The target, a Vibrio ribosome hibernation-promoting factor of the HPF/YfiA family (possibly a single domain of it): MKVSIIGKNIDITSSIREHIEAKFKKLEKWQVDLISCQANISTEPANQKKIEATVTVPKGQLVASAMDEDLYKAINEVEQKLERQLNKLSHKPEAKRNKVLNDELELLEETEA

The starting design, a 75-residue minibinder: SNYYYMSFEEAIRELRRIKRLIRRKVRSRRLRRRIRRHIRAWLINVFLADELDDEELKRASMREYRRIMRLLRAA

Backbone model:
């Protein structure tokens, strides 16, 4: 999966891009269409590297961020956070709270009349 | 006391009020679509924040809610 990557006060090297793309490819395992993904990467105070990811899916948008002195660790953490979110969204349709969420999201898509 | 947070069940109740406000105040189909996009993001973020007990998602959900209210106020 390709990820739109924007850097602030940090050079986005091919190594960084390849790591992000390889990690985020794992998100394709979940049966949720990933429409687009943007990663904003910045250098923060105290030698911290921050990554903020936004993933657009048909029914909405997922967000995750992480910060670490090691950018590669922060990238891994964001990917794990997104996996946990996708896992919760992929739970059984008959689970009470998932059903309520899905019913409301479907109604919002249908109320274009 | 919770940090600026609306639970998923509270959000579903609030959604009913938001739907009434949209029906009364928002005539533009483009604006209705924009508000509905933020509503979907809000509901997903609230649901996930509850399921994962995640403070970042709680804050993200409240940012979306404030965007919804801002659009409704301007309508």
């Amino acid at each position: 999966m390709k990820v739109s990557i924007i850097g602030k006060n940090i050079d986005i090297t091919s190594s960084i891009r390849e790591h992000i793309e390889a990690k985020f490819k794992k998100l394709e395992k979940w049966q949720v269409d990933l429409i687009s993904c943007q990663a904003n990467i910045s250098t923060e105070p105290a030698n911290q590297k921050k990554i903020e990811a936004t993933v657009t899916v048909p029914k909405g948008q997922l967000v995750a961020s992480a910060m670490d002195e090691d950018l590669y660790k922060a990238i891994n953490e964001v990917e794990q956070k997104l996996e946990r979110q996708l896992n919760k969204l992929s739970h059984k349709p008959e689970a009470k709270r998932n059903k309520v969420l899905n019913d409301e999201l479907e109604l919002l898509e249908e109320t274009e009349a | 006391s919770n940090y600026y947070y609306m639970s998923f069940e509270e959000a579903i109740r609030e959604l009913r009020r938001i739907k009434r406000l949209i029906r009364r105040k928002v005539r533009s189909r483009r604006l209705r679509r924009r508000i509905r996009r933020h509503i979907r993001a809000w509901l997903i973020n609230v649901f996930l924040a509850d399921e994962l007990d995640d403070e970042e998602l709680k804050r993200a959900s409240m940012r979306e809610y404030r965007r919804i209210m801002r659009l409704l106020r301007a309508a």

The site on the target combined a strand region, including Val57 to Ser65, with helical stretches from Lys81 to Leu89 and from Arg97 to Glu109. The binder's first helix lay against the target's Arg97 to Glu104, its second ran across the middle of the site, and its third reached Ser65 and Lys81. All structures here were computed, and every verdict on binding is a prediction from a modelled interface, not a measurement. Each candidate was compared with the template, the best design up to that point.

## Candidate 1

Introduced into the starting design, A41N, I44F and E56D were a predicted improvement for binding. In the binder's second helix, Ile44 had touched the target's Gly60 and Leu105. Phe44 spread over Val57, Lys59, Gly60, Gln61, Leu62 and Leu89, suggesting that a broad ring suited this surface. The binder's Asn41 reached the target's Gln61, while Asp56 kept the old glutamate's bonds to the target's Ser65 and Lys81. The three substitutions shared the credit, and all entered the template.

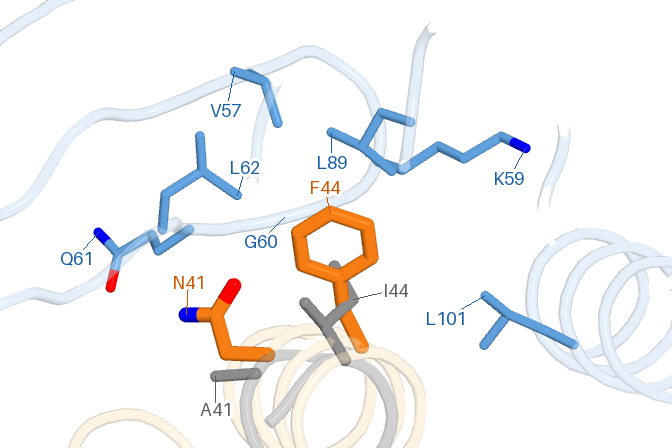
Close-up of I44F and A41N, with old side chains gray, new ones orange and target residues, including Val57, Gln61, Leu62 and Leu89, blue. In every panel, a dashed line is a polar contact in that particular model; a bond that most other predictions lack is treated as absent in the text.

## Candidate 2

What K19Y, R32K and E51Q produced was weaker predicted binding. The binder's Lys19, in the first helix, had formed a salt bridge with the target's Glu104, whereas tyrosine leaned on Leu108. In the second helix, neutral Gln51 still touched the target's Lys88 but lost glutamate's salt bridges to Lys88 and Arg97. Neither residue at binder position 32 made steady contact. Lost charge pairing may have contributed, and the template stayed.

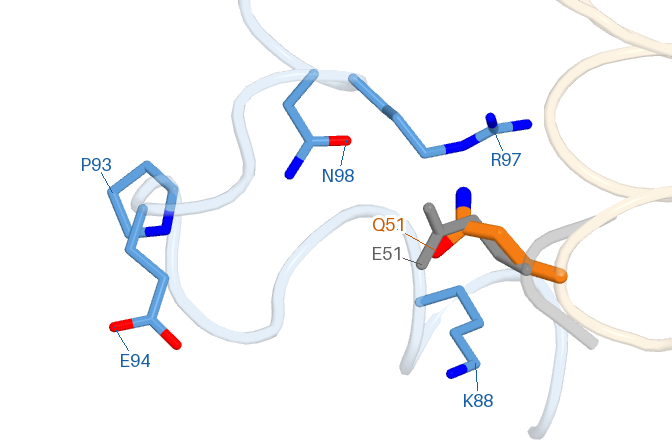
E51Q beside the target's Lys88, Pro93, Glu94 and Arg97.

## Candidate 3

For F8N, F44H and R63K, the prediction was greatly weakened binding. No reliable bound arrangement emerged, so the new contacts were unknown. In the template, Phe8 had rested on the target's Arg97, Val100 and Leu101, Phe44 had covered the patch around Gly60, and Arg63 had paired with the target's Glu52. Making both phenylalanines polar plausibly removed too much hydrophobic contact.

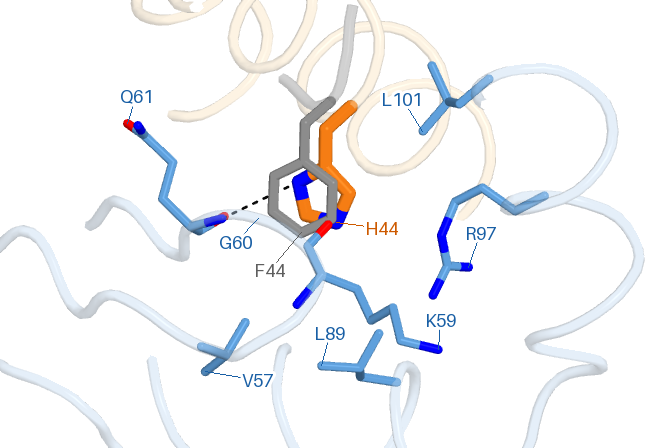
F44H among the target's Val57, Gly60, Gln61 and Leu89.

## Candidate 4

With K19Y and E51Q engineered into the template, the target was predicted to find it a looser partner. The binder's Tyr19 hydrogen-bonded to the target's Glu104 and touched Leu108, but Gln51 only grazed Lys88 and Arg97. The salt bridges from both positions were again gone. This was the second candidate without R32K, so that substitution was not needed for the decline.

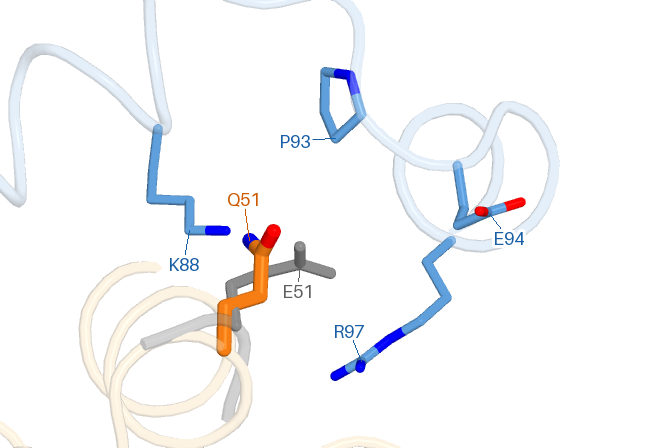
E51Q near the target's Lys88, Pro93, Glu94 and Arg97.

## Candidate 5

With F8L and E51Q, the binder gripped the target worse in the model. Unlike phenylalanine, the binder's Leu8 found no steady partner, and its helix neighbors Glu9, Ile12 and Leu15 lost their contacts with the target's Arg97, Val100 and Glu104. The ring may have been holding that helix in place. The binder's Gln51 touched the target's Lys88 and Glu94, without salt bridges.

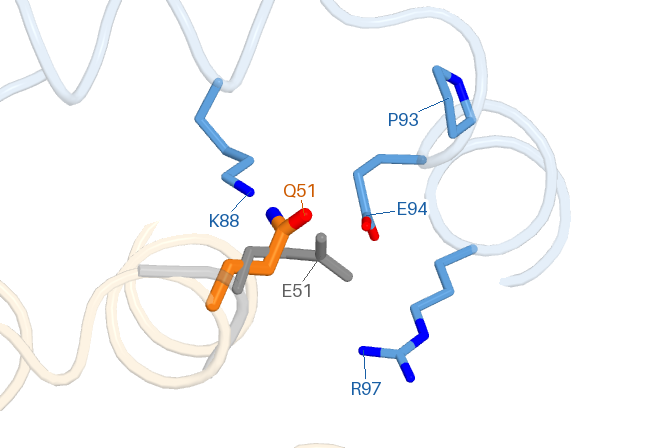
E51Q with the target's Lys88, Glu94 and Arg97.

## Candidate 6

In a word, the prediction for F47K with E51Q was "worse". Phe47, in the binder's second helix, had nestled against the target's Pro93, Arg97, Asn98 and Leu101. Lysine exchanged all this for a hydrogen bond to Asn98, while the binder's Gln51 retained only its contact with the target's Lys88. The cost could not be assigned to either substitution alone.

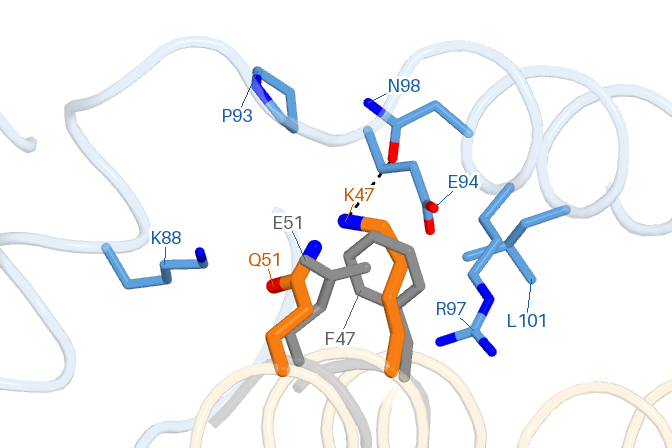
F47K and E51Q amid the target's Lys88, Pro93, Arg97, Asn98 and Leu101.

## Candidate 7

Introduced into the template, K19Y and F47K were a roughly neutral change for predicted binding. The binder's Lys47 again gave up the ring's contacts for the target's Asn98. Tyr19 lost lysine's salt bridge, but lay along the target's Glu104, Leu107 and Leu108 and bonded to the Glu104 backbone, while the binder's Arg16 took over the charge pairing. These gains may have offset the losses. The template was retained.

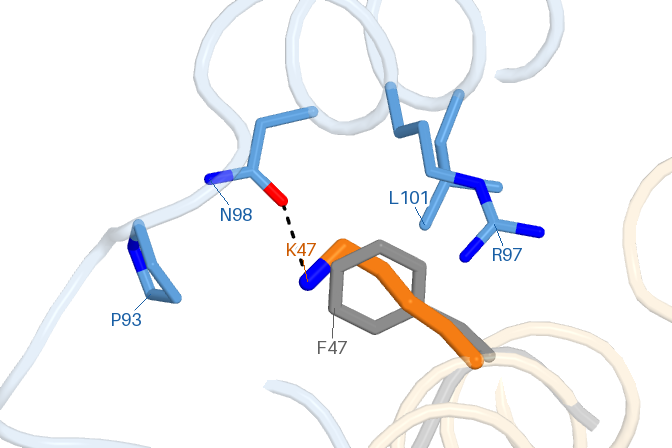
F47K facing the target's Pro93, Arg97, Asn98 and Leu101.

## Candidate 8

What N45Q and E51Q produced was much tighter predicted binding. Asn45, in the binder's second helix, had only brushed the target's Gln61. Glutamine, one methylene longer, hydrogen-bonded to that residue's backbone, and the binder's Asn41 now did too. Gln51 gave up glutamate's salt bridges but stayed against the target's Lys88 and Pro93 and bonded to the Glu94 backbone.

Since E51Q had previously appeared only in declining candidates, N45Q or the pairing was the likelier cause, though neither substitution was tested alone. Both joined the template.

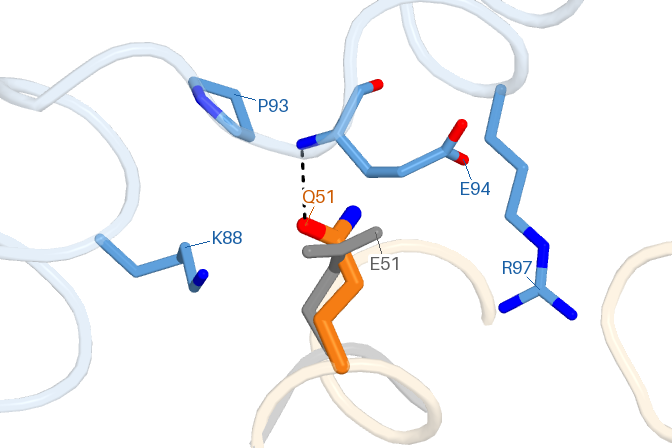
E51Q alongside the target's Lys88, Pro93, Glu94 and Arg97.

## Candidate 9

For F47Y and A60D, predicted binding fell far below that of the new template. The binder's Tyr47 kept the target's Arg97, Asn98 and Leu101 but lost Pro93, and Gln51 lost its bond to the target's Glu94. In the third helix, Asp60 replaced alanine's contact with the target's Val63 by a hydrogen bond to Ser65. Either new polar group might have fitted poorly where a nonpolar side chain had been.

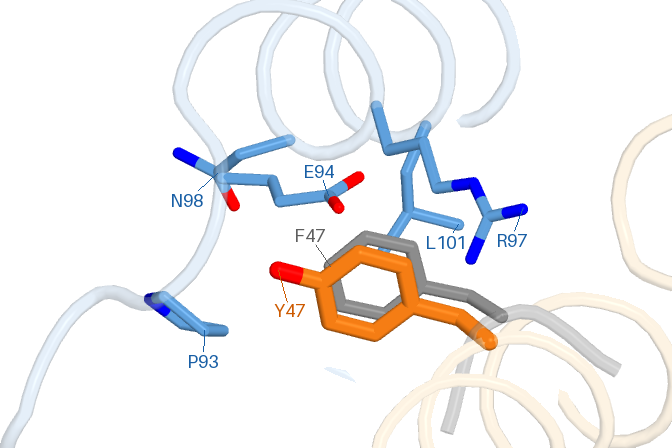
F47Y against the target's Pro93, Arg97, Asn98 and Leu101.

## Candidate 10

Once K19Y, F47Y and D56E were built in, the target was expected to find the binder a far looser partner. Glu56 matched aspartate's contacts, and Tyr19 traded the salt bridge with the target's Glu104 for a hydrogen bond and contact with Leu107 and Leu108. As before, the binder's Tyr47 missed the target's Pro93, and Gln51 let go of Glu94. The repetition cast suspicion on the hydroxyl at position 47, without isolating it.

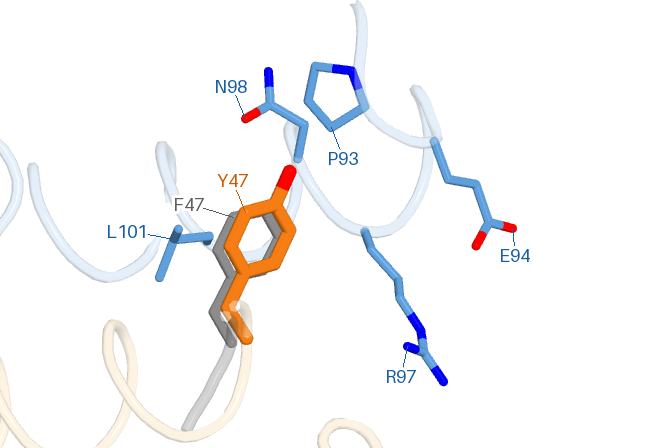
F47Y near the target's Pro93, Glu94, Arg97 and Leu101.

## Candidate 11

With F44K, D56E and L57I, the modelled grip on the target was much worse. The binder's Glu56 and Ile57 preserved their predecessors' contacts. Lys44, however, touched only the target's Lys59 and Leu105, and the binder's Asn41 lost hold of the target's Gln61. A flexible, charged chain was probably a poor replacement for a ring on this largely uncharged patch.

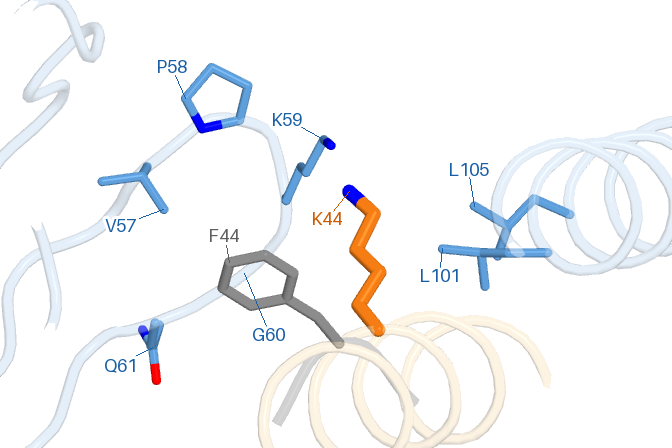
F44K among the target's Val57, Lys59, Gly60 and Leu105.

## Candidate 12

Summed up in a word, the predicted effect of R36V, R63V and E64N was "neutral". The binder's Val36 touched the target's Thr111 and Glu112, where arginine had touched Leu108 and Glu112. In the third helix, Val63 lost the salt bridge to the target's Glu52, and Asn64 lost a faint contact with the target's Gln61. These positions seemed tolerant, but the substitutions were not kept.

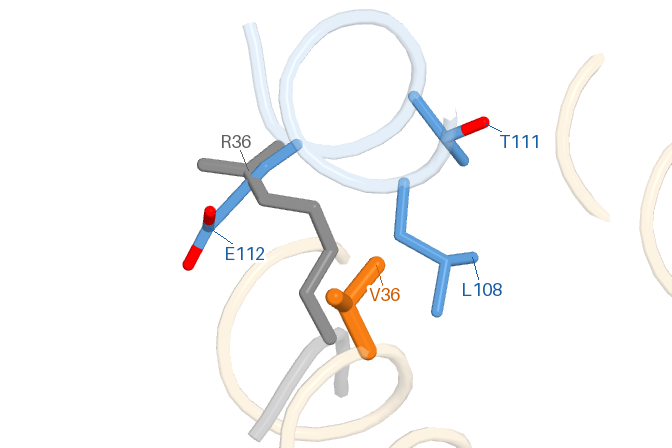
R36V beside the target's Leu108, Thr111 and Glu112.

## Candidate 13

Introduced together, E9D and N41V left predicted binding about the same. The binder's shorter Asp9 still formed the salt bridge with the target's Arg97. Val41 stayed against the target's Gln61 without asparagine's backbone hydrogen bond. That bond therefore looked dispensable, although a new salt bridge from the binder's Arg33 to the target's Glu112 may have compensated. The template was unchanged.

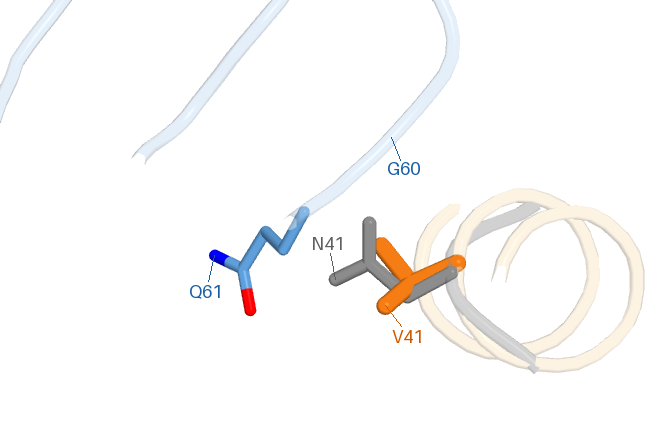
N41V next to the target's Gly60 and Gln61.

## Candidate 14

What F8W and D56W produced was far weaker predicted binding, and the model could not place the binder reliably. Asp56 had hydrogen-bonded to the side chain and backbone of the target's Ser65 and paired with Lys81, a role tryptophan could not fill. Tryptophan may also have been too bulky for Phe8's place against the target's Val100 and Leu101.

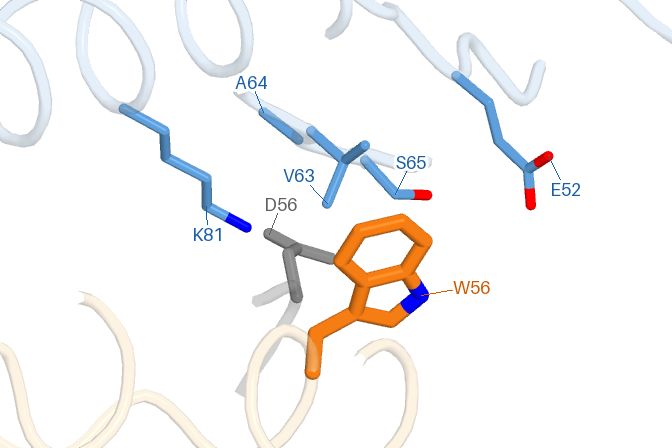
D56W near the target's Ala64, Ser65 and Lys81.

## Candidate 15

For E9N, I39M and D54Q, the computed verdict was greatly weakened binding. The binder's neutral Asn9 lost the salt bridge to the target's Arg97 that both acidic residues had made. Met39 touched the target's Leu108 as isoleucine had. In the binder's loop, Gln54 kept aspartate's hydrogen bond to the target's Gln85 and added one to the Lys81 backbone. Removing two negative charges near basic target residues may have hurt, but the contacts did not fully explain so large a drop.

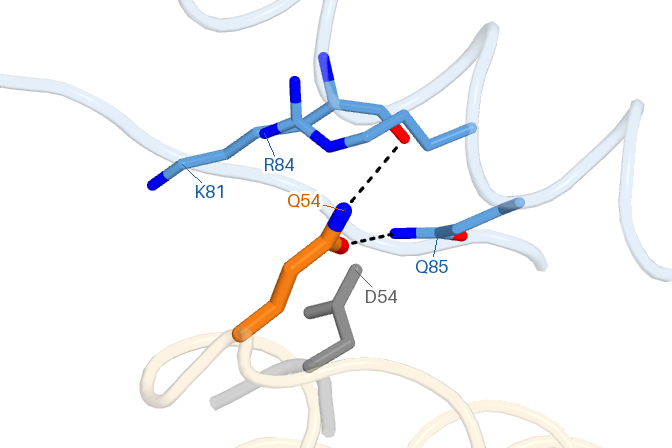
D54Q with the target's Lys81, Arg84 and Gln85.

## Candidate 16

With F44L and L52A engineered in, the target was predicted to find the binder a much looser partner. Leu44 kept the target's Lys59, Gly60 and Leu62 but no longer reached Val57, Gln61 or Leu89. At the end of the binder's second helix, Ala52 kept the target's Lys88 and lost Gln85. Both side chains remained hydrophobic, so their smaller size was a plausible cause.

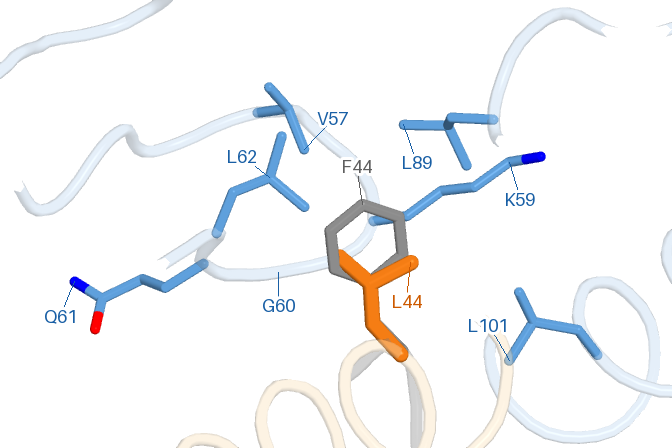
F44L among the target's Val57, Gly60, Leu62 and Leu89.

## Candidate 17

With I12G, K19R and F44Y, the binder was computed to grip far worse, and no dependable complex emerged. Glycine removed the side chain that had touched the target's Val100 and may have destabilized the binder's first helix. Arg19 conserved the charge that had paired with the target's Glu104, while Tyr44 added a hydroxyl to a closely fitted ring. Their separate effects remained unknown.

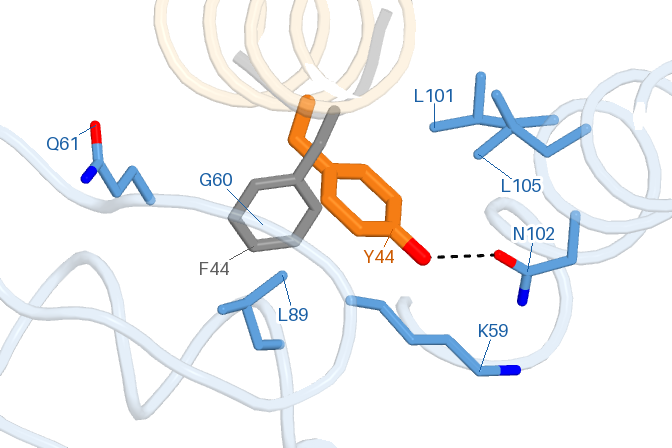
F44Y near the target's Gly60, Leu89, Leu101 and Leu105.

## The final design

The eighth candidate was the best overall, with a confidently modelled interface and far better predicted binding than the start. It carried A41N, I44F, N45Q, E51Q and E56D.

Its sequence: SNYYYMSFEEAIRELRRIKRLIRRKVRSRRLRRRIRRHIRNWLFQVFLADQLDDEDLKRASMREYRRIMRLLRAA

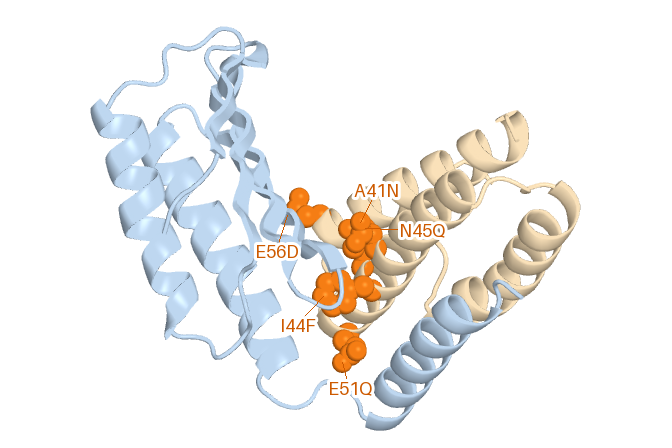
The whole final complex, with the target pale blue, the binder pale orange and side chains that differ from the start as orange spheres.

## What the target wanted

The predictions favored phenylalanine at binder position 44, across the target's Val57 to Leu62 and Leu89, and at position 8, against Arg97, Val100 and Leu101. Every candidate that replaced either ring declined, although always with other substitutions present. They also favored Phe47 beside the target's Pro93 and Leu101, where tyrosine accompanied large losses and lysine at best broke even.

Around these rings, the models favored the binder's Gln45 and Gln51 together, bonding to the target's backbone at Gln61 and Glu94. They favored acidic side chains at binder position 9, facing the target's Arg97, and at 56, facing Ser65 and Lys81, and more tentatively the retention of the binder's Ile12, Leu52, Asp54 and Ala60. Binder positions 36, 41, 63 and 64 appeared more forgiving.

What the predictions disfavored was shrinking, enlarging or adding polarity to the binder's phenylalanines, and stripping charge from its face opposite the target's basic residues, with the Gln45 and Gln51 pairing as the notable exception.